This site poses a mixed chemical problem: it presents a strand's hydrogen-bonding backbone, greasy side chains, and charged groups that give up their water reluctantly. The target is a DUF4262 domain-containing protein from Geodermatophilaceae, and the binder is a 94-residue minibinder. Every structure and outcome here is a prediction, with no measured affinity behind it.

Target sequence: MTTDPQTIAWLDQEDAHLATVVRQSRFAVQYVGSGEEPGEPAFGYTVGLFGLGHPELVMVGLGPERTHALLGEVAAMVVDGRDLVPGELVSWDGWAGRLHVEVCPNPGEVLFAANRFYQRPAEYSVPAYQLAWPHCDGVFPWEAGYPCGPECQPRPGTWRA

Starting binder: GDGDDRFIEVTPEQELLDLAAVLQPAIDRLLSSGRYPSDDPTRRRIAEALRERRRDPGTSPAERAALALDILREEAGSLAEIRAVFREIVAALR

Here is the predicted structure of the unmutated complex.
């Protein structure tokens, strides 16, 4: 069994890149594409907010551009001093939507790069909030009339990387 | 400079490499303690293969993570099974 040198180089390069981004810009957003099976959704999360004394932020079920834009906006609020509270709705000027802040109960099963960066074992993971996004008609997954099944946006604790 | 991209896009397989790197010290502790392997023959083979690749003082964390993932790919055969093994390892530590 032979370790692939390009895989090793990739890990070292990602470590250096993450360290640079977090040092210079306070956080990075890592986006993980969907897997091949049901229950392997695409998702994204921040790396860096834990260093500011705040949980990392997670979104699931969106494409890379929307995930980057929405996580980036809310993470920037946290960098500016916003302390998010589970249960609150977050919005901003120039965006008609809103996001719902929820506790992510299983961050050690989701935030692999963040836990690697902060050298946290999975059982003592950095904390996280999942930001729930509403469907195009403004309805959240727990509300009557939500037009999708769970596959659109899994609820906190019902999915893992 | 100021050209760093905050947005990092990875495949699910690359994300599992991050997980393998995070879990390698915990795997070493678990294997040393004798609390793992499971009764499942596949899980036992994985645990034994990981034990043989125990941390060498000269081996980098990236090398250990890549090796752990290579073993898991060979023994488990799918990303879902690799995830299941990692979940079992986390559970066994608690």
């Amino acid at each position: 069994m032979t370790t692939d040198p390009q895989t090793i180089a990739w890990l070292d390069q990602e470590d250096a890149h993450l360290a640079t981004v977090v040092r210079q810009s306070r956080f990075a957003v890592q986006y993980v594409g969907s897997g091949e099976e049901p229950g392997e959704p695409a998702f994204g999360y921040t790396v860096g907010l834990f260093g500011l004394g705040h949980p990392e932020l997670v979104m699931v079920g969106l494409g890379p551009e929307r995930t980057h834009a929405l996580l980036g906006e809310v993470a920037a609020m946290v960098v500016d001093g916003r302390d998010l509270v589970p249960g609150e709705l977050v919005s901003w000027d120039g965006w008609a939507g809103r996001l719902h802040v929820e506790v992510c109960p299983n961050p050690g099963e989701v935030l692999f790069a963040a836990n690697r960066f902060y050298q946290r074992p999975a059982e003592y993971s950095v904390p996280a909030y999942q930001l729930a996004w509403p469907h195009c008609d403004g309805v959240f997954p727990w509300e009557a009339g939500y037009p999708c099944g769970p596959e659109c946006q899994p609820r906190p604790g019902t999915w893992r990387a | 400079g100021d050209g760093d991209d905050r947005f990092i896009e990875v495949t699910p397989e690359q994300e599992l490499l991050d997980l393998a790197a995070v879990l390698q010290p915990a795997i070493d502790r678990l294997l040393s303690s004798g609390r793992y392997p499971s009764d499942d023959p596949t899980r036992r083979r994985i645990a034994e293969a990981l034990r043989e690749r125990r941390r060498d003082p000269g081996t980098s964390p990236a090398e250990r993570a890549a090796l752990a993932l290579d073993i898991l790919r060979e023994e488990a055969g799918s990303l879902a099974e690799i995830r299941a093994v990692f979940r079992e390892i986390v559970a066994a530590l608690r």

Each step makes replacements in the best design so far and is judged against it.

What does R6E+F7Q+L17V do to the interaction? The binder's loop residue R6 lies against target V21, S25 and F27, its strand residue F7 against target V29, Y31, P64 and H68, and its first-helix L17 against target T7, W10 and L11. The interaction is predicted to loosen greatly, and no reliable pose emerges. Stripping nonpolar surface from three contacts probably costs too much, though the blame cannot be divided.

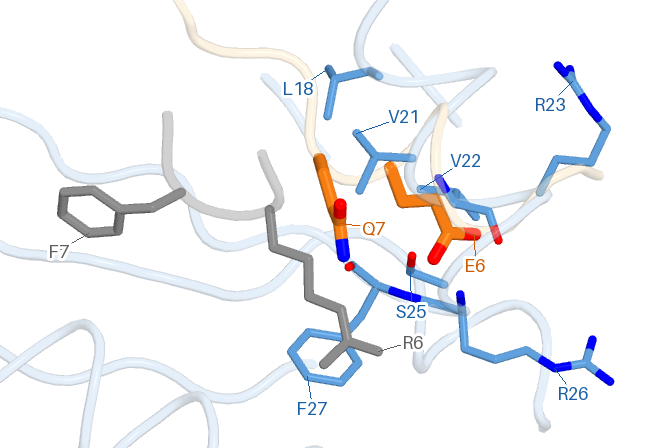
R6E and F7Q laid onto the earlier pose near target V21, S25 and F27, with old side chains gray, new ones orange and target residues blue. Here and below, any dashes link polar atoms that lie close in one sampled model; the discussion ignores those that don't recur across predictions.

Does R83D damage the interface? R83, in the binder's fourth helix, forms a salt bridge with target E40 and touches A161. Yes, predicted binding suffers severely, leaving no trustworthy pose. Aspartate presumably turns the attraction to E40 into repulsion.

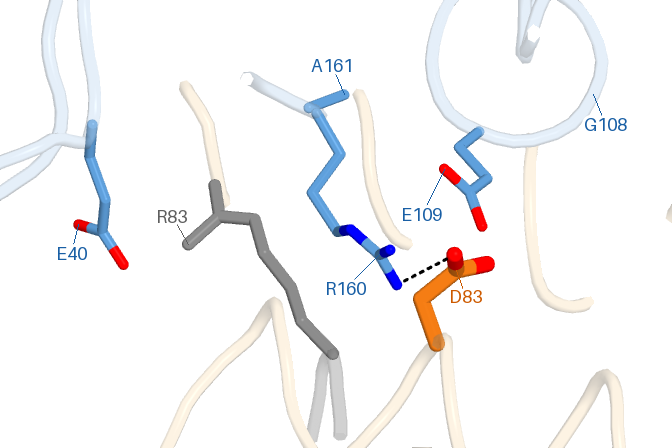
R83D with target E40, R160 and A161.

Does L19Y make this a better binder? L19, in the binder's first helix, rests on target F112. Yes, the prediction improves, and Y19 is carried forward. Tyrosine meets the same partner and may fit it better, although the contacts do not show why.

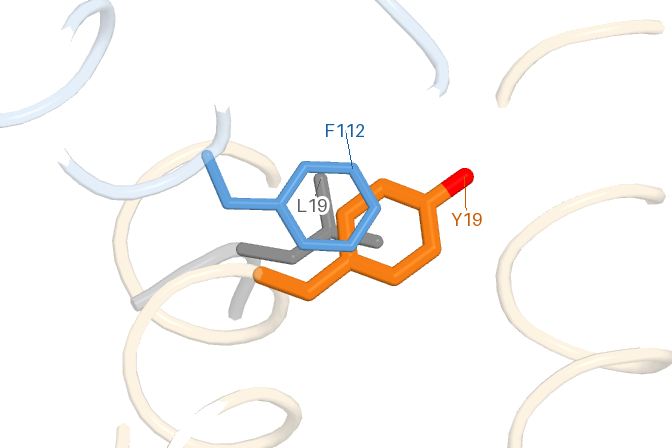
L19Y beside target F112.

Does E15L+E63Y+A80L help, hurt or make no difference? The binder's E15 touches target V32 and F112, its third-helix E63 touches target I8, and its A80 grazes target E37 and E40. The computed effect is about neutral, and the trio is set aside. L15 adds target F43 and Y63 adds target T3, while L80 finds no lasting partner. The binder's D18 loses its hydrogen bond to target Q30, perhaps cancelling the extra packing.

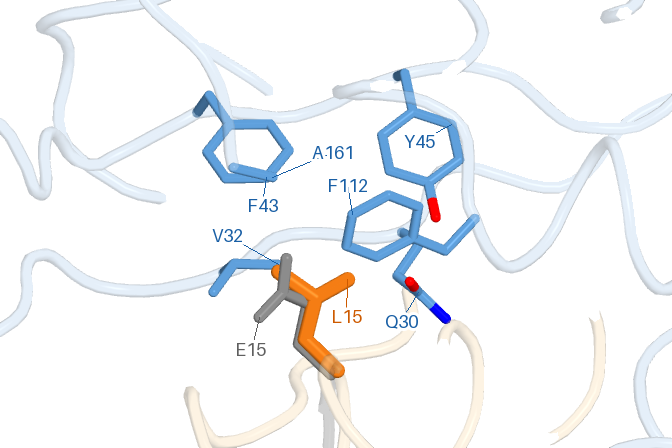
E15L among target Q30, V32, F43 and F112.

How would you characterise I8G+E9I+L17W? The binder's I8 touches target H17 and L18 and pairs its backbone with V29 and Y31; its E9 leans on target Y31, and its L17 on the target's first helix. The prediction is strongly unfavourable, with no dependable pose. Glycine may slacken the strand pairing, and tryptophan may crowd the helix, but neither is tested alone.

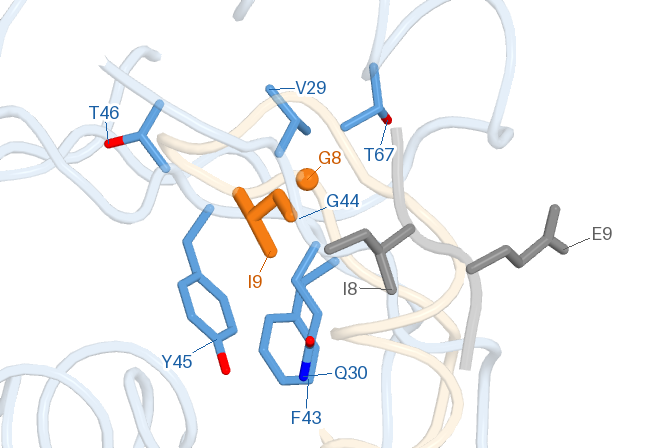
I8G and E9I laid onto the earlier pose near target V29, Q30 and Y45.

What does E15Q+D18N+Y19I do to the interaction? The binder's E15 touches target V32, and its E15, D18 and Y19 all meet target F112. D18 also bonds to target Q30 and forms a salt bridge with R116, but sits near the like-charged E14. The modelled interaction tightens, and all three are kept. Q15 retains V32, I19 retains F112, and N18 hydrogen-bonds to Q30 and R116 while touching W10. Amides may suit this spot by offering hydrogen bonds without repulsion or buried charge, though the gain belongs to the group.

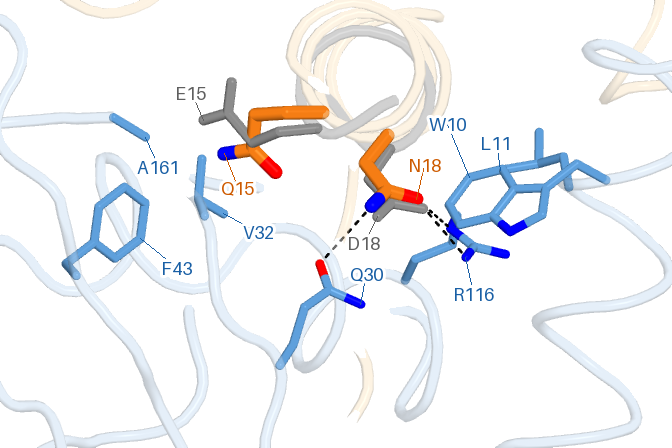
E15Q and D18N with target W10, Q30, V32 and R116.

Is the interface harmed by Q14D? Q14, early in the binder's first helix, lies on target W10. No, predicted binding holds about level, and Q14 stays. Aspartate still touches W10, suggesting that this contact tolerates a shorter, charged side chain.

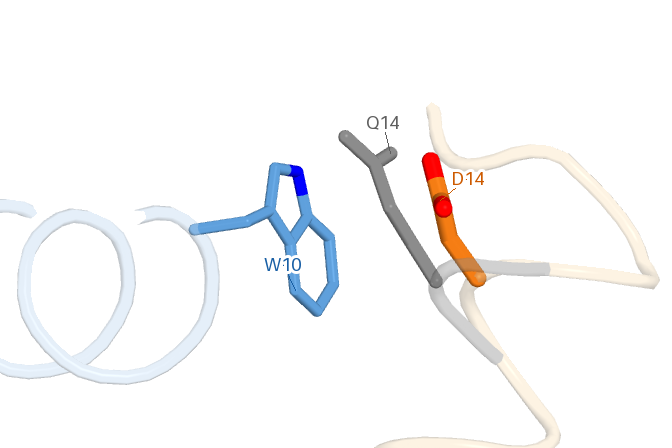
Q14D beside target W10.

Is the binder improved by G1H+F7H+L17H? Its G1 has no regular partner, its F7 covers target V29, Y31, P64 and H68, and its L17 touches target T7 and L11. No, it is predicted to be far worse. H1 remains unengaged, H7 loses Y31 and P64, and the binder's H17 keeps only L11. Histidine is probably too polar for one or both of these greasy contacts.

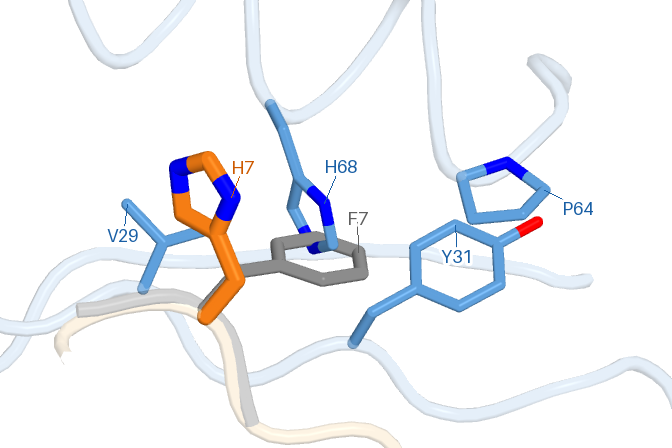
F7H with target V29, Y31, P64 and H68.

How would you rate A21V+A62S+A66V? The binder's first-helix A21 only brushes target L11 and R116; in its third helix, A62 touches target L11 and A66 touches target T3 and I8. The set is predicted to help and is carried forward. V21 now rests against L11 and R116, S62 adds a hydrogen bond to target D12, and V66 adds target T7. Together, these modest enlargements seem to fill gaps around the target's first helix.

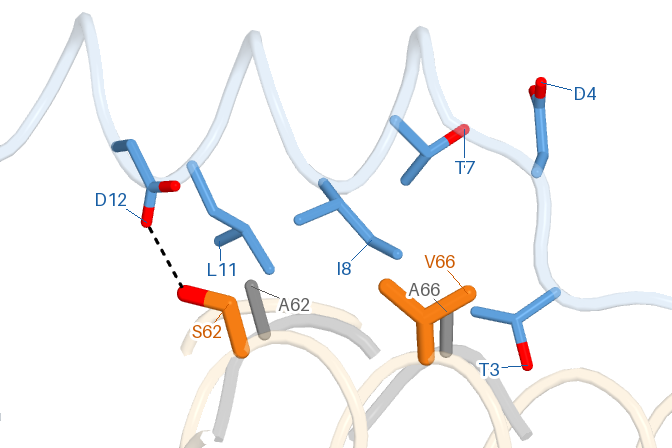
A62S and A66V with target T3, T7, I8, L11 and D12.

What effect does Q15E+E63R+V66W have? The binder's Q15 touches target V32, its E63 touches target I8, and its V66 touches target T3, T7 and I8. Modelled binding suffers, even though E15 hydrogen-bonds to target Q30 and Y45 and R63 forms a salt bridge with target D4. W66 trades T3 and I8 for D4, and the binder's V21 leaves target L11. The large ring may spoil the fit, or the restored charge at 15 may cost more than its bonds repay.

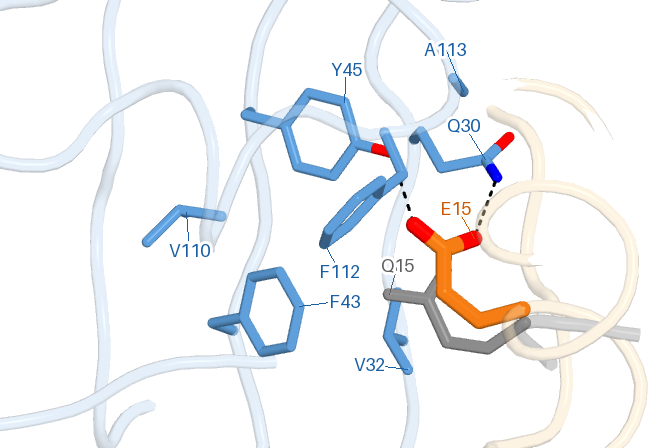
Q15E with target Q30, V32 and Y45.

What does D70E do to the interaction? D70, in the binder's third helix, skims target T2, T3 and D4. Nothing notable is predicted, so D70 remains. The longer glutamate reaches target M1, but a contact at the chain's tip probably counts for little.

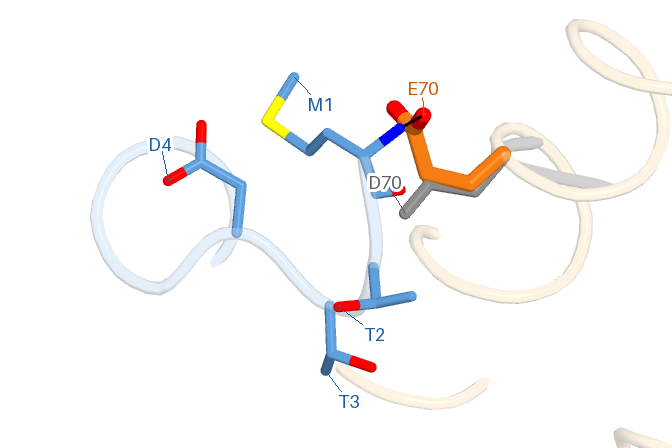
D70E near target M1, T2, T3 and D4.

Does Q14I+L17Y+I19F damage the interface? The binder's Q14 touches target W10, its L17 touches target T7, W10 and L11, and its I19 touches target F112. Yes, binding is expected to suffer badly. I14 and F19 keep those partners, but Y17 loses W10, and the binder's V21 and V22 lose target L11 and F112 respectively. Since position 19 has already accepted a ring, crowding at 17 is a plausible but unproven cause.

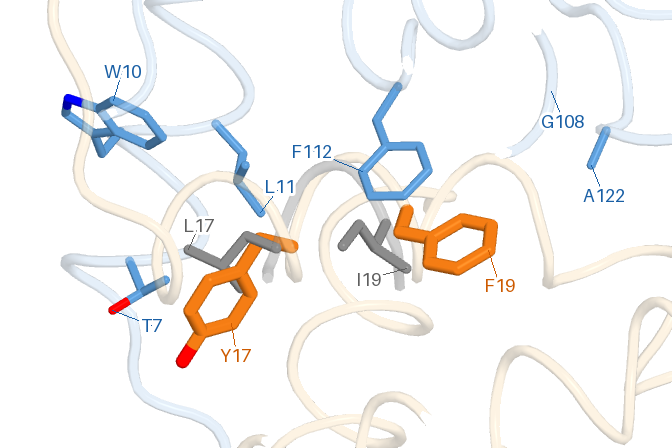
L17Y and I19F with target T7, W10, L11 and F112.

Does Q14W+R53Q+V66N make a better binder? Its Q14 rests on target W10, its second-helix R53 hydrogen-bonds to the backbone of target M1, and its V66 meets target T3, T7 and I8. No, the computed result is much worse. W14 spreads onto target L11 and E14, Q53 loses hold of M1, and N66 bonds to T3 but gives up T7. Bulk at 14, the lost bond or polarity at 66 could each contribute.

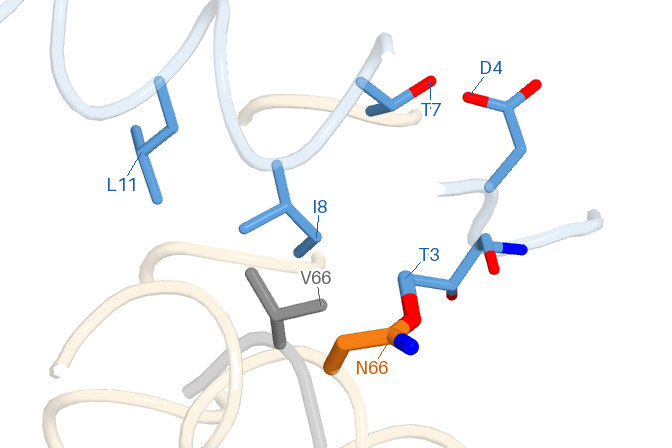
V66N with target T3, T7 and I8.

Does I19L help, hurt or do neither? The binder's I19 sits on target F112. It is predicted to hurt. Leucine still touches F112, but the binder's V22 loses that ring, and its R87 loses backbone hydrogen bonds to target G39 and R160. The two side chains are isomers, so shape rather than greasiness likely matters, consistent with leucine also trailing tyrosine here.

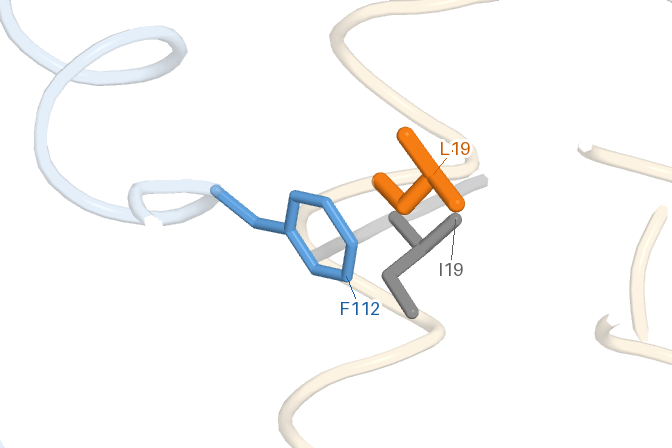
I19L beside target F112.

How would you characterise R6I+E74Y+R83G? The binder's R6 lies along target V21, S25, F27 and A28, its E74 has no steady partner, and its R83 pairs with target E40. The prediction is unfavourable. I6 keeps its backbone bond to target V29 but exchanges S25 and A28 for H68, while Y74 merely grazes target M1 and T2. G83 loses contact, and the binder's R87 takes over E40. That apparently does not offset the losses, and glycine may also weaken the helix.

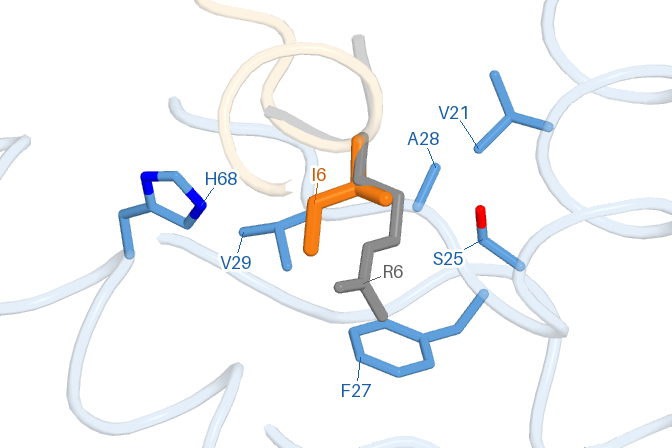
R6I with target V21, S25, F27, A28, V29 and H68.

What does R6E+F7Y+R83M do to the interaction? The binder's R6 stretches across target V21, S25, F27 and A28, its F7 covers target V29, Y31, P64 and H68, and its R83 holds target E40. The modelled interaction loosens sharply. Y7 keeps all its predecessor's partners and adds a hydrogen bond to P64's backbone. However, E6 retains only its backbone bond to V29, and M83 abandons E40 for target F112. Losing the two arginines is the likelier explanation.

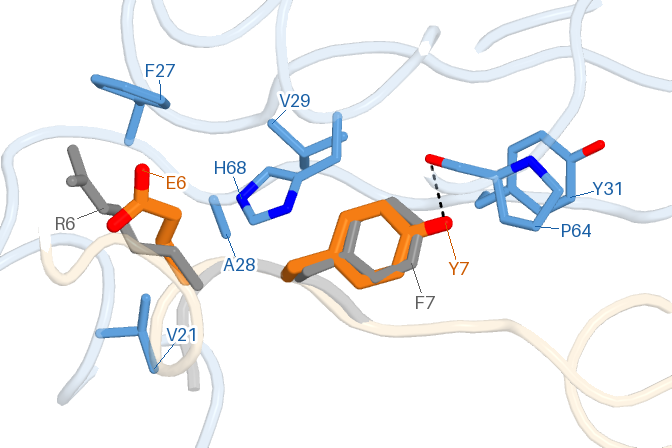
R6E and F7Y with target V21, F27, V29, Y31, P64 and H68.

Is the interface damaged by R29V+R83M+R87K? The binder's R29 and R83 form salt bridges with target E123 and E40 respectively, and its R87 hydrogen-bonds to the backbone of target G39, R160 and A161. Yes, predicted binding suffers. V29 and M83 make no lasting contact, and K87 bridges to E40 in place of the backbone bonds. One lysine probably cannot replace the charges and multiple hydrogen-bond donors of three arginines.

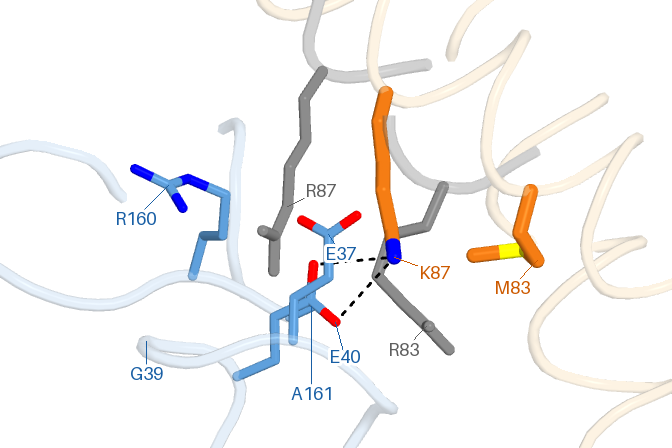
R83M and R87K with target G39, E40, R160 and A161.

The best design overall comes from the A21V+A62S+A66V step. It carries E15Q+D18N+L19I+A21V+A62S+A66V relative to the start, and is predicted to bind far better, with a confidently modelled interface.

Its sequence: GDGDDRFIEVTPEQQLLNIAVVLQPAIDRLLSSGRYPSDDPTRRRIAEALRERRRDPGTSPSERAVLALDILREEAGSLAEIRAVFREIVAALR

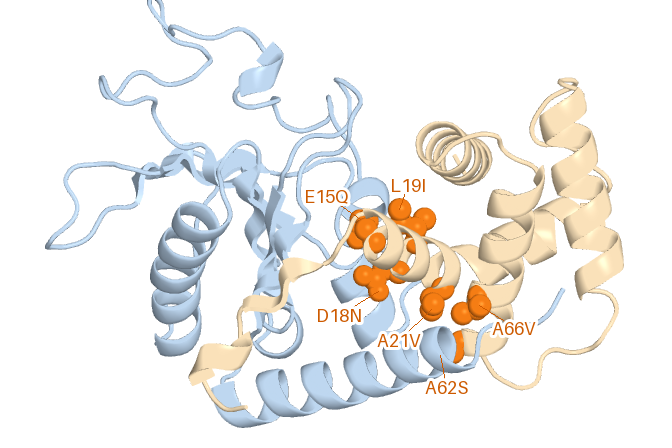
The final complex, with the target pale blue, the binder pale orange and side chains that differ from the start as orange spheres.

The predictions favour a binder whose residues 6 to 10 pair with the target's strand at V29 and Y31, with arginine at 6 and a nonpolar ring at 7. Against the target's first helix, they favour leucine at binder position 17, valines at 21 and 66, and serine at 62 to reach target D12. Amides at binder positions 15 and 18 suit the area around target Q30, V32 and R116, and isoleucine at 19 suits target F112. Arginine at binder position 83 answers target E40, with those at 29 and 87 holding target E123 and nearby backbone.

The clearest things to avoid, each tested alone, are aspartate at binder position 83 and leucine at 19. Evidence from combined replacements also argues against shrinking or enlarging 17, glutamate at 6, glutamine or histidine at 7, glycine at 8, and a bulky or polar side chain at 66.